Researcher: The target is a HicA family toxin from a type II toxin-antitoxin system of an unclassified Dyadobacter: MIVPSDLTGKELLKLCSRHFGYEKTRQVGSHIRATTTINGQHHITIPDHKPIKTNTLRGIVKDIAEHFGKDPKYISEVLFG

The starting nanobody, numbered sequentially along its chain: QVQLQESGGGLVQAGGSLRLSCAASGRLESDYGLGWFRQAPGKEREFVATVLLIIDLPVYADFVKGRFTLSRDNAKNMVYLQMNSLKPEDTAVYYCGALPVSRLSEGGITADYWGQGTQVTVSS

Modeller: All structures and binding outcomes here come from computation, and none is a measurement.

Researcher: The first mutant has alanine in place of Ser105 and leucine in place of Glu106, both in the binder's CDR3. What do the original residues touch?

Modeller: Ser105 lies against target Gly21 and Ile38 and hydrogen-bonds to Gly21, Thr36 and Thr37, while Glu106 sits by target Glu23. Predicted binding is improved, and this becomes the template. Ala105 gives up the side-chain hydrogen bonds but keeps the packing and a backbone bond to Thr37. Leu106 rests on Glu23 without repelling it, a plausible source of the gain, though the changes come together.

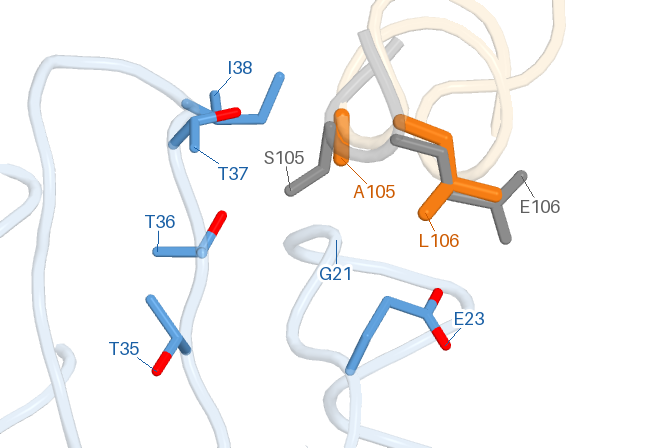
Alanine and leucine in place of binder Ser105 and Glu106, with old side chains gray, new ones orange, and target residues, including Gly21, Glu23, Thr37 and Ile38, blue. Here and below, any dashes link polar atoms that lie close in one sampled model; only those that persist from model to model count as bonds in the text.

Researcher: What about serine in place of Asp31 in CDR1, with phenylalanine in place of Leu104 in CDR3?

Modeller: Asp31 forms a salt bridge with target Arg18 and a hydrogen bond with His19; Leu104 leans on target Ile38. The mutant ranks worse. Ser31 still reaches both partners but cannot make the salt bridge, Phe104 finds no lasting contact, and CDR2 loses some packing. Either change could be responsible.

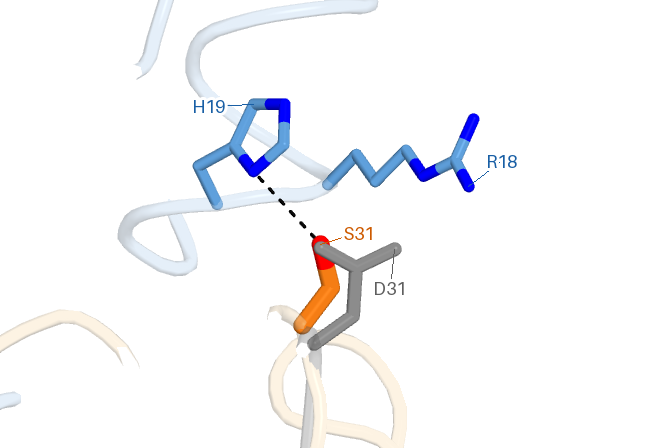
Serine in place of binder Asp31, beside target Arg18 and His19.

Researcher: And arginine in place of Ser102, in CDR3?

Modeller: Ser102 only grazes target Ser17, Gly21 and Glu23. This mutant is predicted to bind more tightly and takes over as the template. Arg102 lies along Ser17 and Glu23, hydrogen-bonding to the former and making a salt bridge with the latter. Its length and positive charge appear to suit that acidic spot.

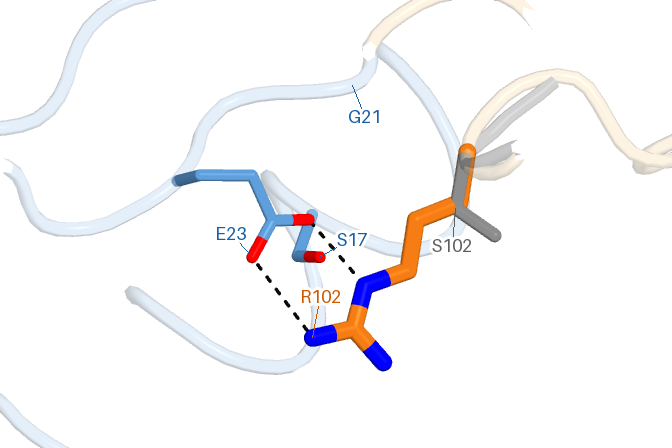
Arginine in place of binder Ser102, with target Ser17, Gly21 and Glu23.

Researcher: Next is methionine in place of Leu34 in CDR1, with valine in place of Ile109 in CDR3.

Modeller: Neither original residue has a lasting contact with the target. Predicted binding is essentially unchanged, so the template stays. The replacements also remain off the interface. Binder Ile55 loses its packing against target Lys70, and Arg102 against Ser17, without evident cost.

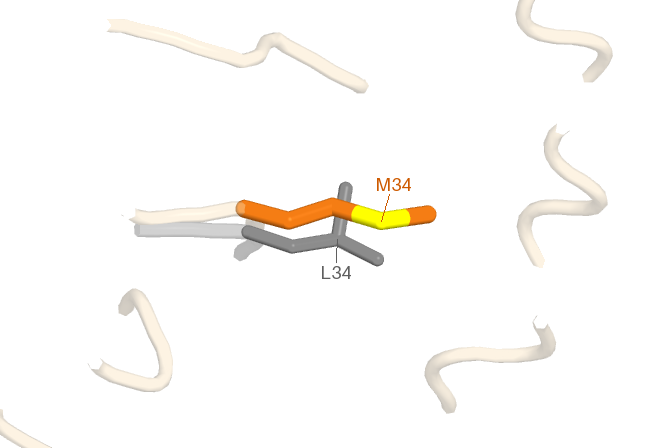
Methionine in place of binder Leu34, with no target residue near enough to draw.

Researcher: What does valine in place of Ile109 do alone?

Modeller: Ile109 stands clear of the target. The mutant ranks about level with the template and is not kept. Val109 makes no contact either, so a slightly shorter hydrophobic side chain seems to be tolerated.

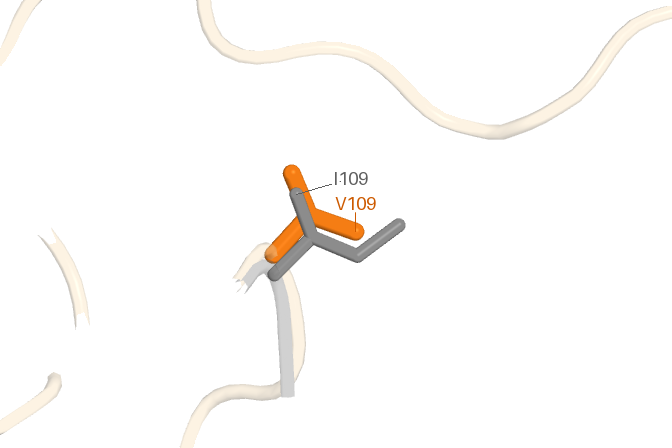
Valine in place of binder Ile109, with no target residue near enough to draw.

Researcher: How about leucine in place of Arg103, in CDR3?

Modeller: Arg103 has no consistent partner on the target. Predicted binding is reduced. Leu103 has no partner either, but binder Leu104 slips off target Ile38 and Val101 picks up His19. Arg103 may help position the loop.

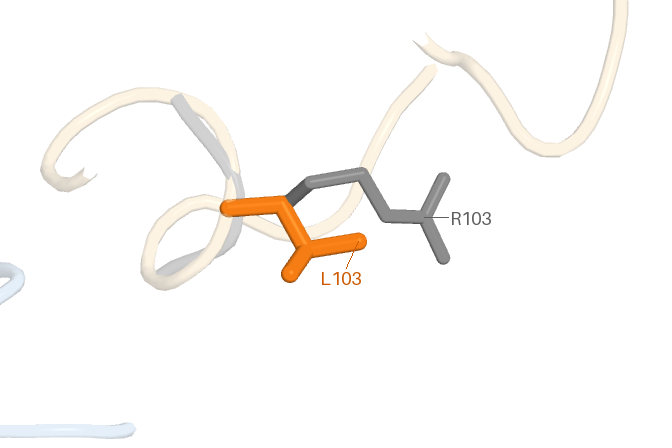
Leucine in place of binder Arg103, with no target residue near enough to draw.

Researcher: Suppose we have asparagine in place of Asp31, and threonine in place of Leu57 in CDR2.

Modeller: Asp31 pairs with target Arg18, and Leu57 lies across target Asn39, Phe68 and Lys70. This ranks far worse, and no reliable bound structure emerges. Losing the charge or putting a short polar residue on a largely nonpolar surface could each hurt.

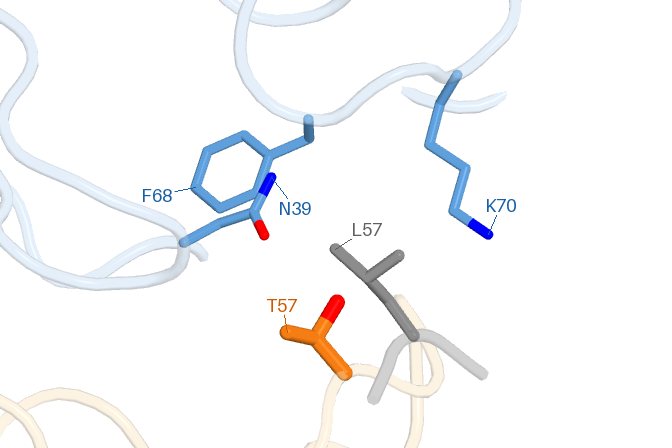
Threonine in place of binder Leu57, near target Asn39, Phe68 and Lys70.

Researcher: What of tryptophan in place of Leu52 in CDR2, with phenylalanine in place of Leu106?

Modeller: Leu52 touches target Ile38, and Leu106 touches target Glu23. The mutant is predicted to bind much more weakly. Its placement is too uncertain to read contacts from; one or both rings may be too bulky.

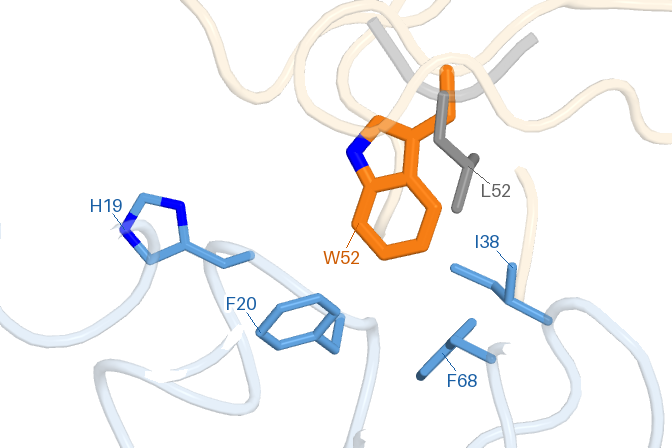
Tryptophan in place of binder Leu52, near target His19, Phe20, Ile38 and Phe68.

Researcher: Now take methionine in place of both Ile54, in CDR2, and Ala105.

Modeller: Ile54 rests on target Val78, with a backbone hydrogen bond to Tyr74. Ala105 fits against target Gly21, Thr37 and Ile38. Predicted binding is sharply reduced, with no dependable arrangement of the complex. Methionine may overfill the space at 105, but the change at 54 could contribute too.

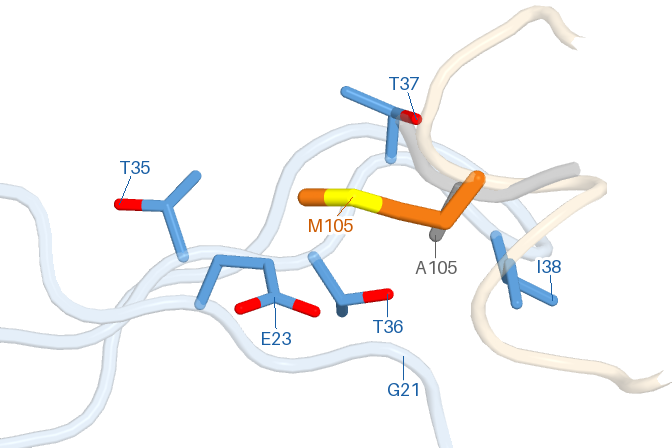
Methionine in place of binder Ala105, near target Gly21, Thr37 and Ile38.

Researcher: And asparagine in place of Val101, in CDR3?

Modeller: Val101 nestles against target Phe20 and Ile38. The mutant ranks far below the template. Asn101 hydrogen-bonds to the backbone of target His19 but loses the hydrophobic contacts, and binder Leu104 leaves Ile38. The new bond apparently cannot make up for that packing.

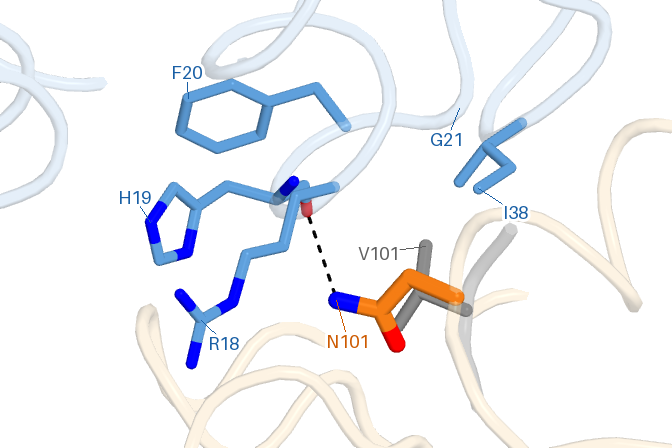
Asparagine in place of binder Val101, near target His19, Phe20 and Ile38.

Researcher: What about proline in place of Val101, with methionine in place of Leu106?

Modeller: Val101 covers target Phe20 and Ile38, while Leu106 meets Glu23. Much weaker binding is predicted, and the binder has no well-defined position. Proline is nonpolar but constrains the backbone, so it may distort CDR3. Its effect cannot be separated from that of Met106.

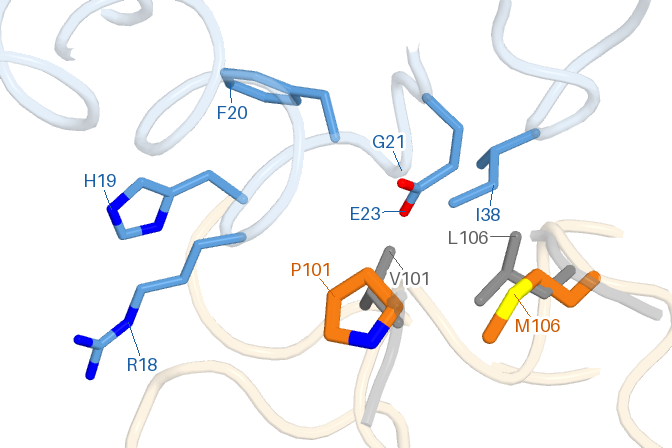
Proline and methionine in place of binder Val101 and Leu106, near target Phe20, Glu23 and Ile38.

Researcher: Consider isoleucine in place of Leu28 in CDR1, with valine in place of Ile109.

Modeller: Both original residues lie off the interface. The mutant ranks better, and both changes enter the template. Neither new residue engages the target, so contacts do not explain the gain. Since Val109 alone is neutral, the result points to Ile28, by itself or in combination, perhaps through the shape of CDR1.

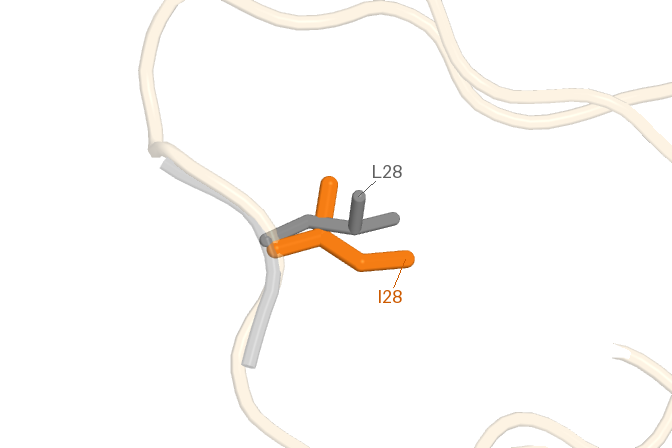
Isoleucine in place of binder Leu28, with no target residue near enough to draw.

Researcher: How does lysine in place of Ala105 fare?

Modeller: Ala105 sits against target Gly21 and Ile38, its backbone bonded to Thr37. Predicted binding is greatly reduced. Lys105 holds none of these contacts, binder Val101 shifts from Ile38 toward His19, and Arg102 loses its hydrogen bond to Ser17 and its packing on Glu23. The site probably has room only for a small side chain.

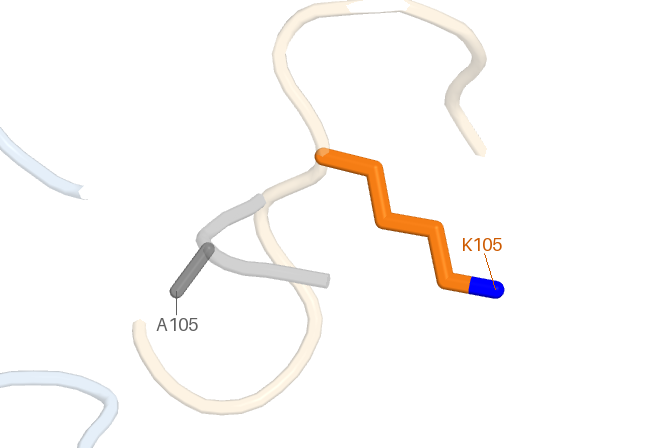
Lysine in place of binder Ala105, with the old binder overlaid on the new pose and no target residue near enough to draw.

Researcher: And phenylalanine in place of Leu104, on its own?

Modeller: Leu104 contacts target Ile38. The mutant is predicted to bind more weakly. Phe104 still reaches Ile38, but binder Val101 no longer does, and Val59 in CDR2 loses target Asn39. The ring seems to disturb its neighbours' fit. It could also account for the earlier loss alongside Ser31, leaving the importance of Asp31 open.

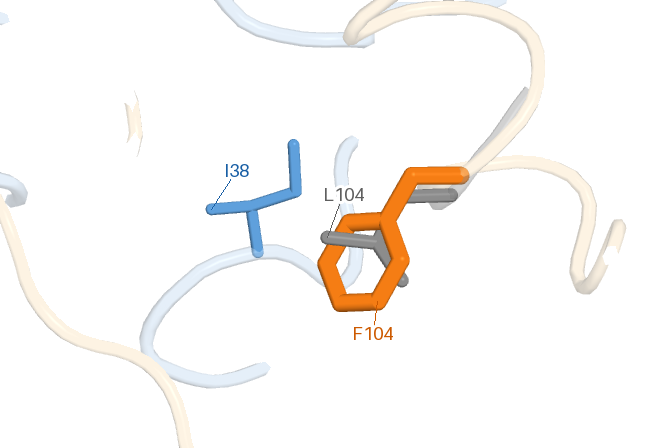
Phenylalanine in place of binder Leu104, beside target Ile38.

Researcher: What if methionine in place of Leu34 accompanies leucine in place of Arg103?

Modeller: Neither Leu34 nor Arg103 keeps contact with the target. This ranks worse. The new residues stay off the interface, and binder Leu104 again loses Ile38. That matches Leu103 alone, making it the likelier cause.

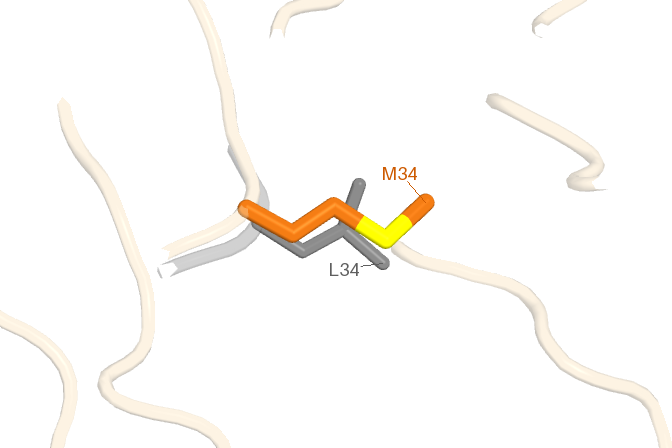
Methionine in place of binder Leu34, with no target residue near enough to draw.

Researcher: How about valine in place of both Ile54 and Leu57?

Modeller: Ile54 meets target Tyr74 and Val78; Leu57 spans target Asn39, Phe68 and Lys70. Predicted binding is reduced. Val54 preserves its contacts, but Val57 keeps only Asn39, which binder Val59 now loses. The shorter reach at 57 is the more visible cost, though neither change is isolated.

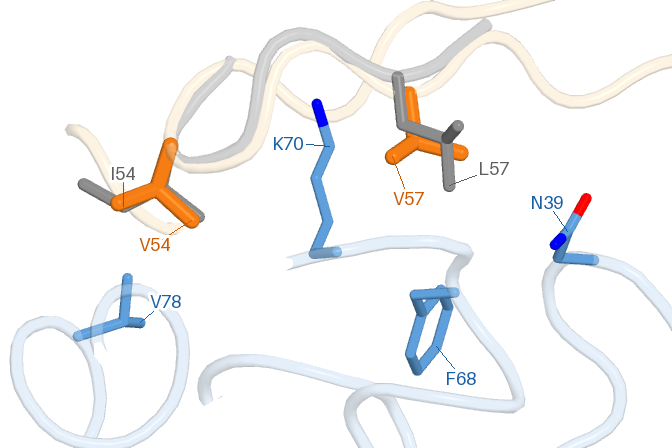
Valine in place of binder Ile54 and Leu57, with target Asn39, Phe68, Lys70 and Val78.

Researcher: Take phenylalanine in place of Ile55 in CDR2, with serine in place of Arg102.

Modeller: Ile55 sits among target Phe20, Phe68, Lys70 and Tyr74, its backbone bonded to Lys70. Arg102 engages target Ser17 and Glu23. The mutant ranks far worse and yields no trustworthy complex. Serine undoes an earlier gain, and the ring at 55 may also crowd the aromatic pocket.

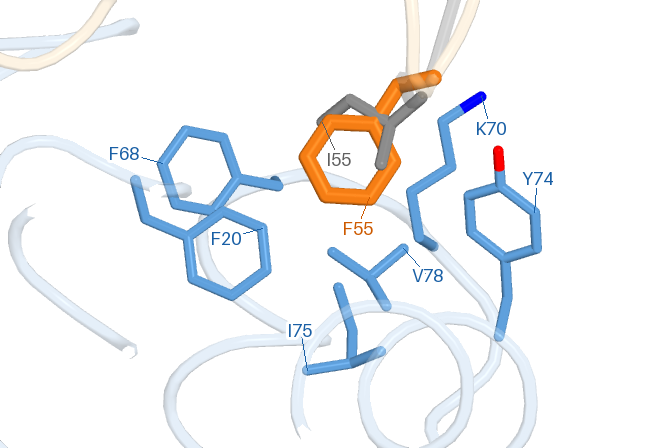
Phenylalanine in place of binder Ile55, among target Phe20, Phe68, Lys70 and Tyr74.

Researcher: And methionine in place of Leu52, with valine in place of Leu104?

Modeller: Both leucines press on target Ile38. Predicted binding is much reduced. Met52 keeps Ile38 and adds Phe20, but Val104 falls out of contact, binder Val101 loses Ile38, and Val59 loses Asn39. Either change may upset the close fit around Ile38.

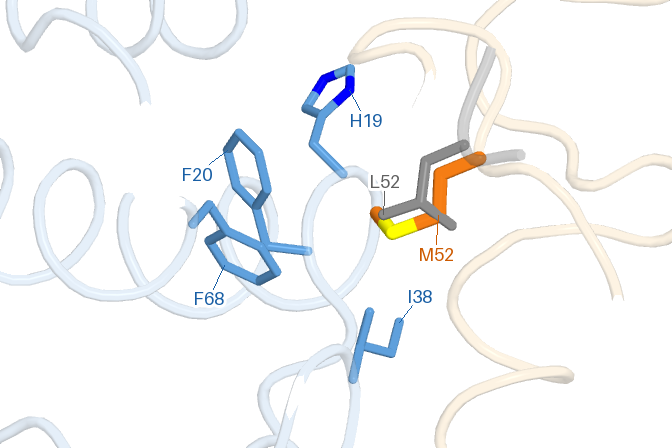
Methionine in place of binder Leu52, near target His19, Phe20, Ile38 and Phe68.

Researcher: Which design is best overall, and what does this target want?

Modeller: The best carries Ile28, Arg102, Ala105, Leu106 and Val109. It ranks far better than the start, with a confidently predicted interface: QVQLQESGGGLVQAGGSLRLSCAASGRIESDYGLGWFRQAPGKEREFVATVLLIIDLPVYADFVKGRFTLSRDNAKNMVYLQMNSLKPEDTAVYYCGALPVRRLALGGVTADYWGQGTQVTVSS

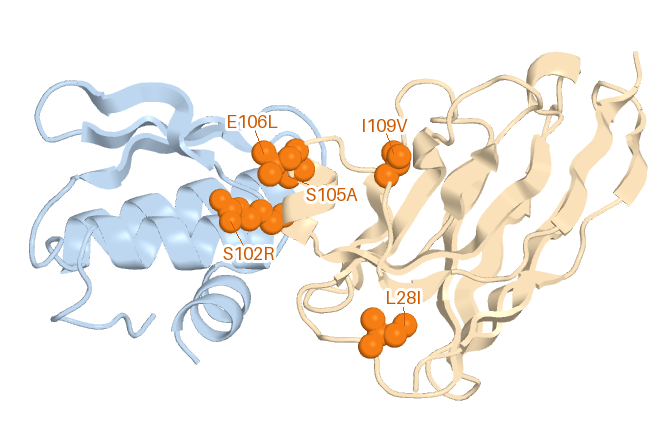
The final complex, with the target pale blue, the binder pale orange and side chains differing from the start as orange spheres.

Modeller: The predictions favor closely fitted aliphatic side chains on the target's hydrophobic surface. Binder Leu52, Val101 and Leu104 surround target Ile38, with Val101 also on Phe20. Binder Ile54, Ile55, Leu57 and Val59 cover the patch formed by target Asn39, Phe68, Lys70, Tyr74 and Val78, though evidence for their preferred sizes comes only from paired changes.

Position 105 favors a small residue whose backbone can bond to target Thr37. Near target Glu23, the predictions favor arginine at 102 and, less certainly, uncharged leucine at 106. Binder Asp31 touches target Arg18 in the best design without a steady salt bridge. Arg103 and probably Ile28 are worth keeping despite their lack of direct contact.

The predictions argue against a polar residue at 101, leucine at 103, an aromatic ring at 104, long side chains at 105 and, more tentatively, shortening Leu57 or placing an acid beside target Glu23.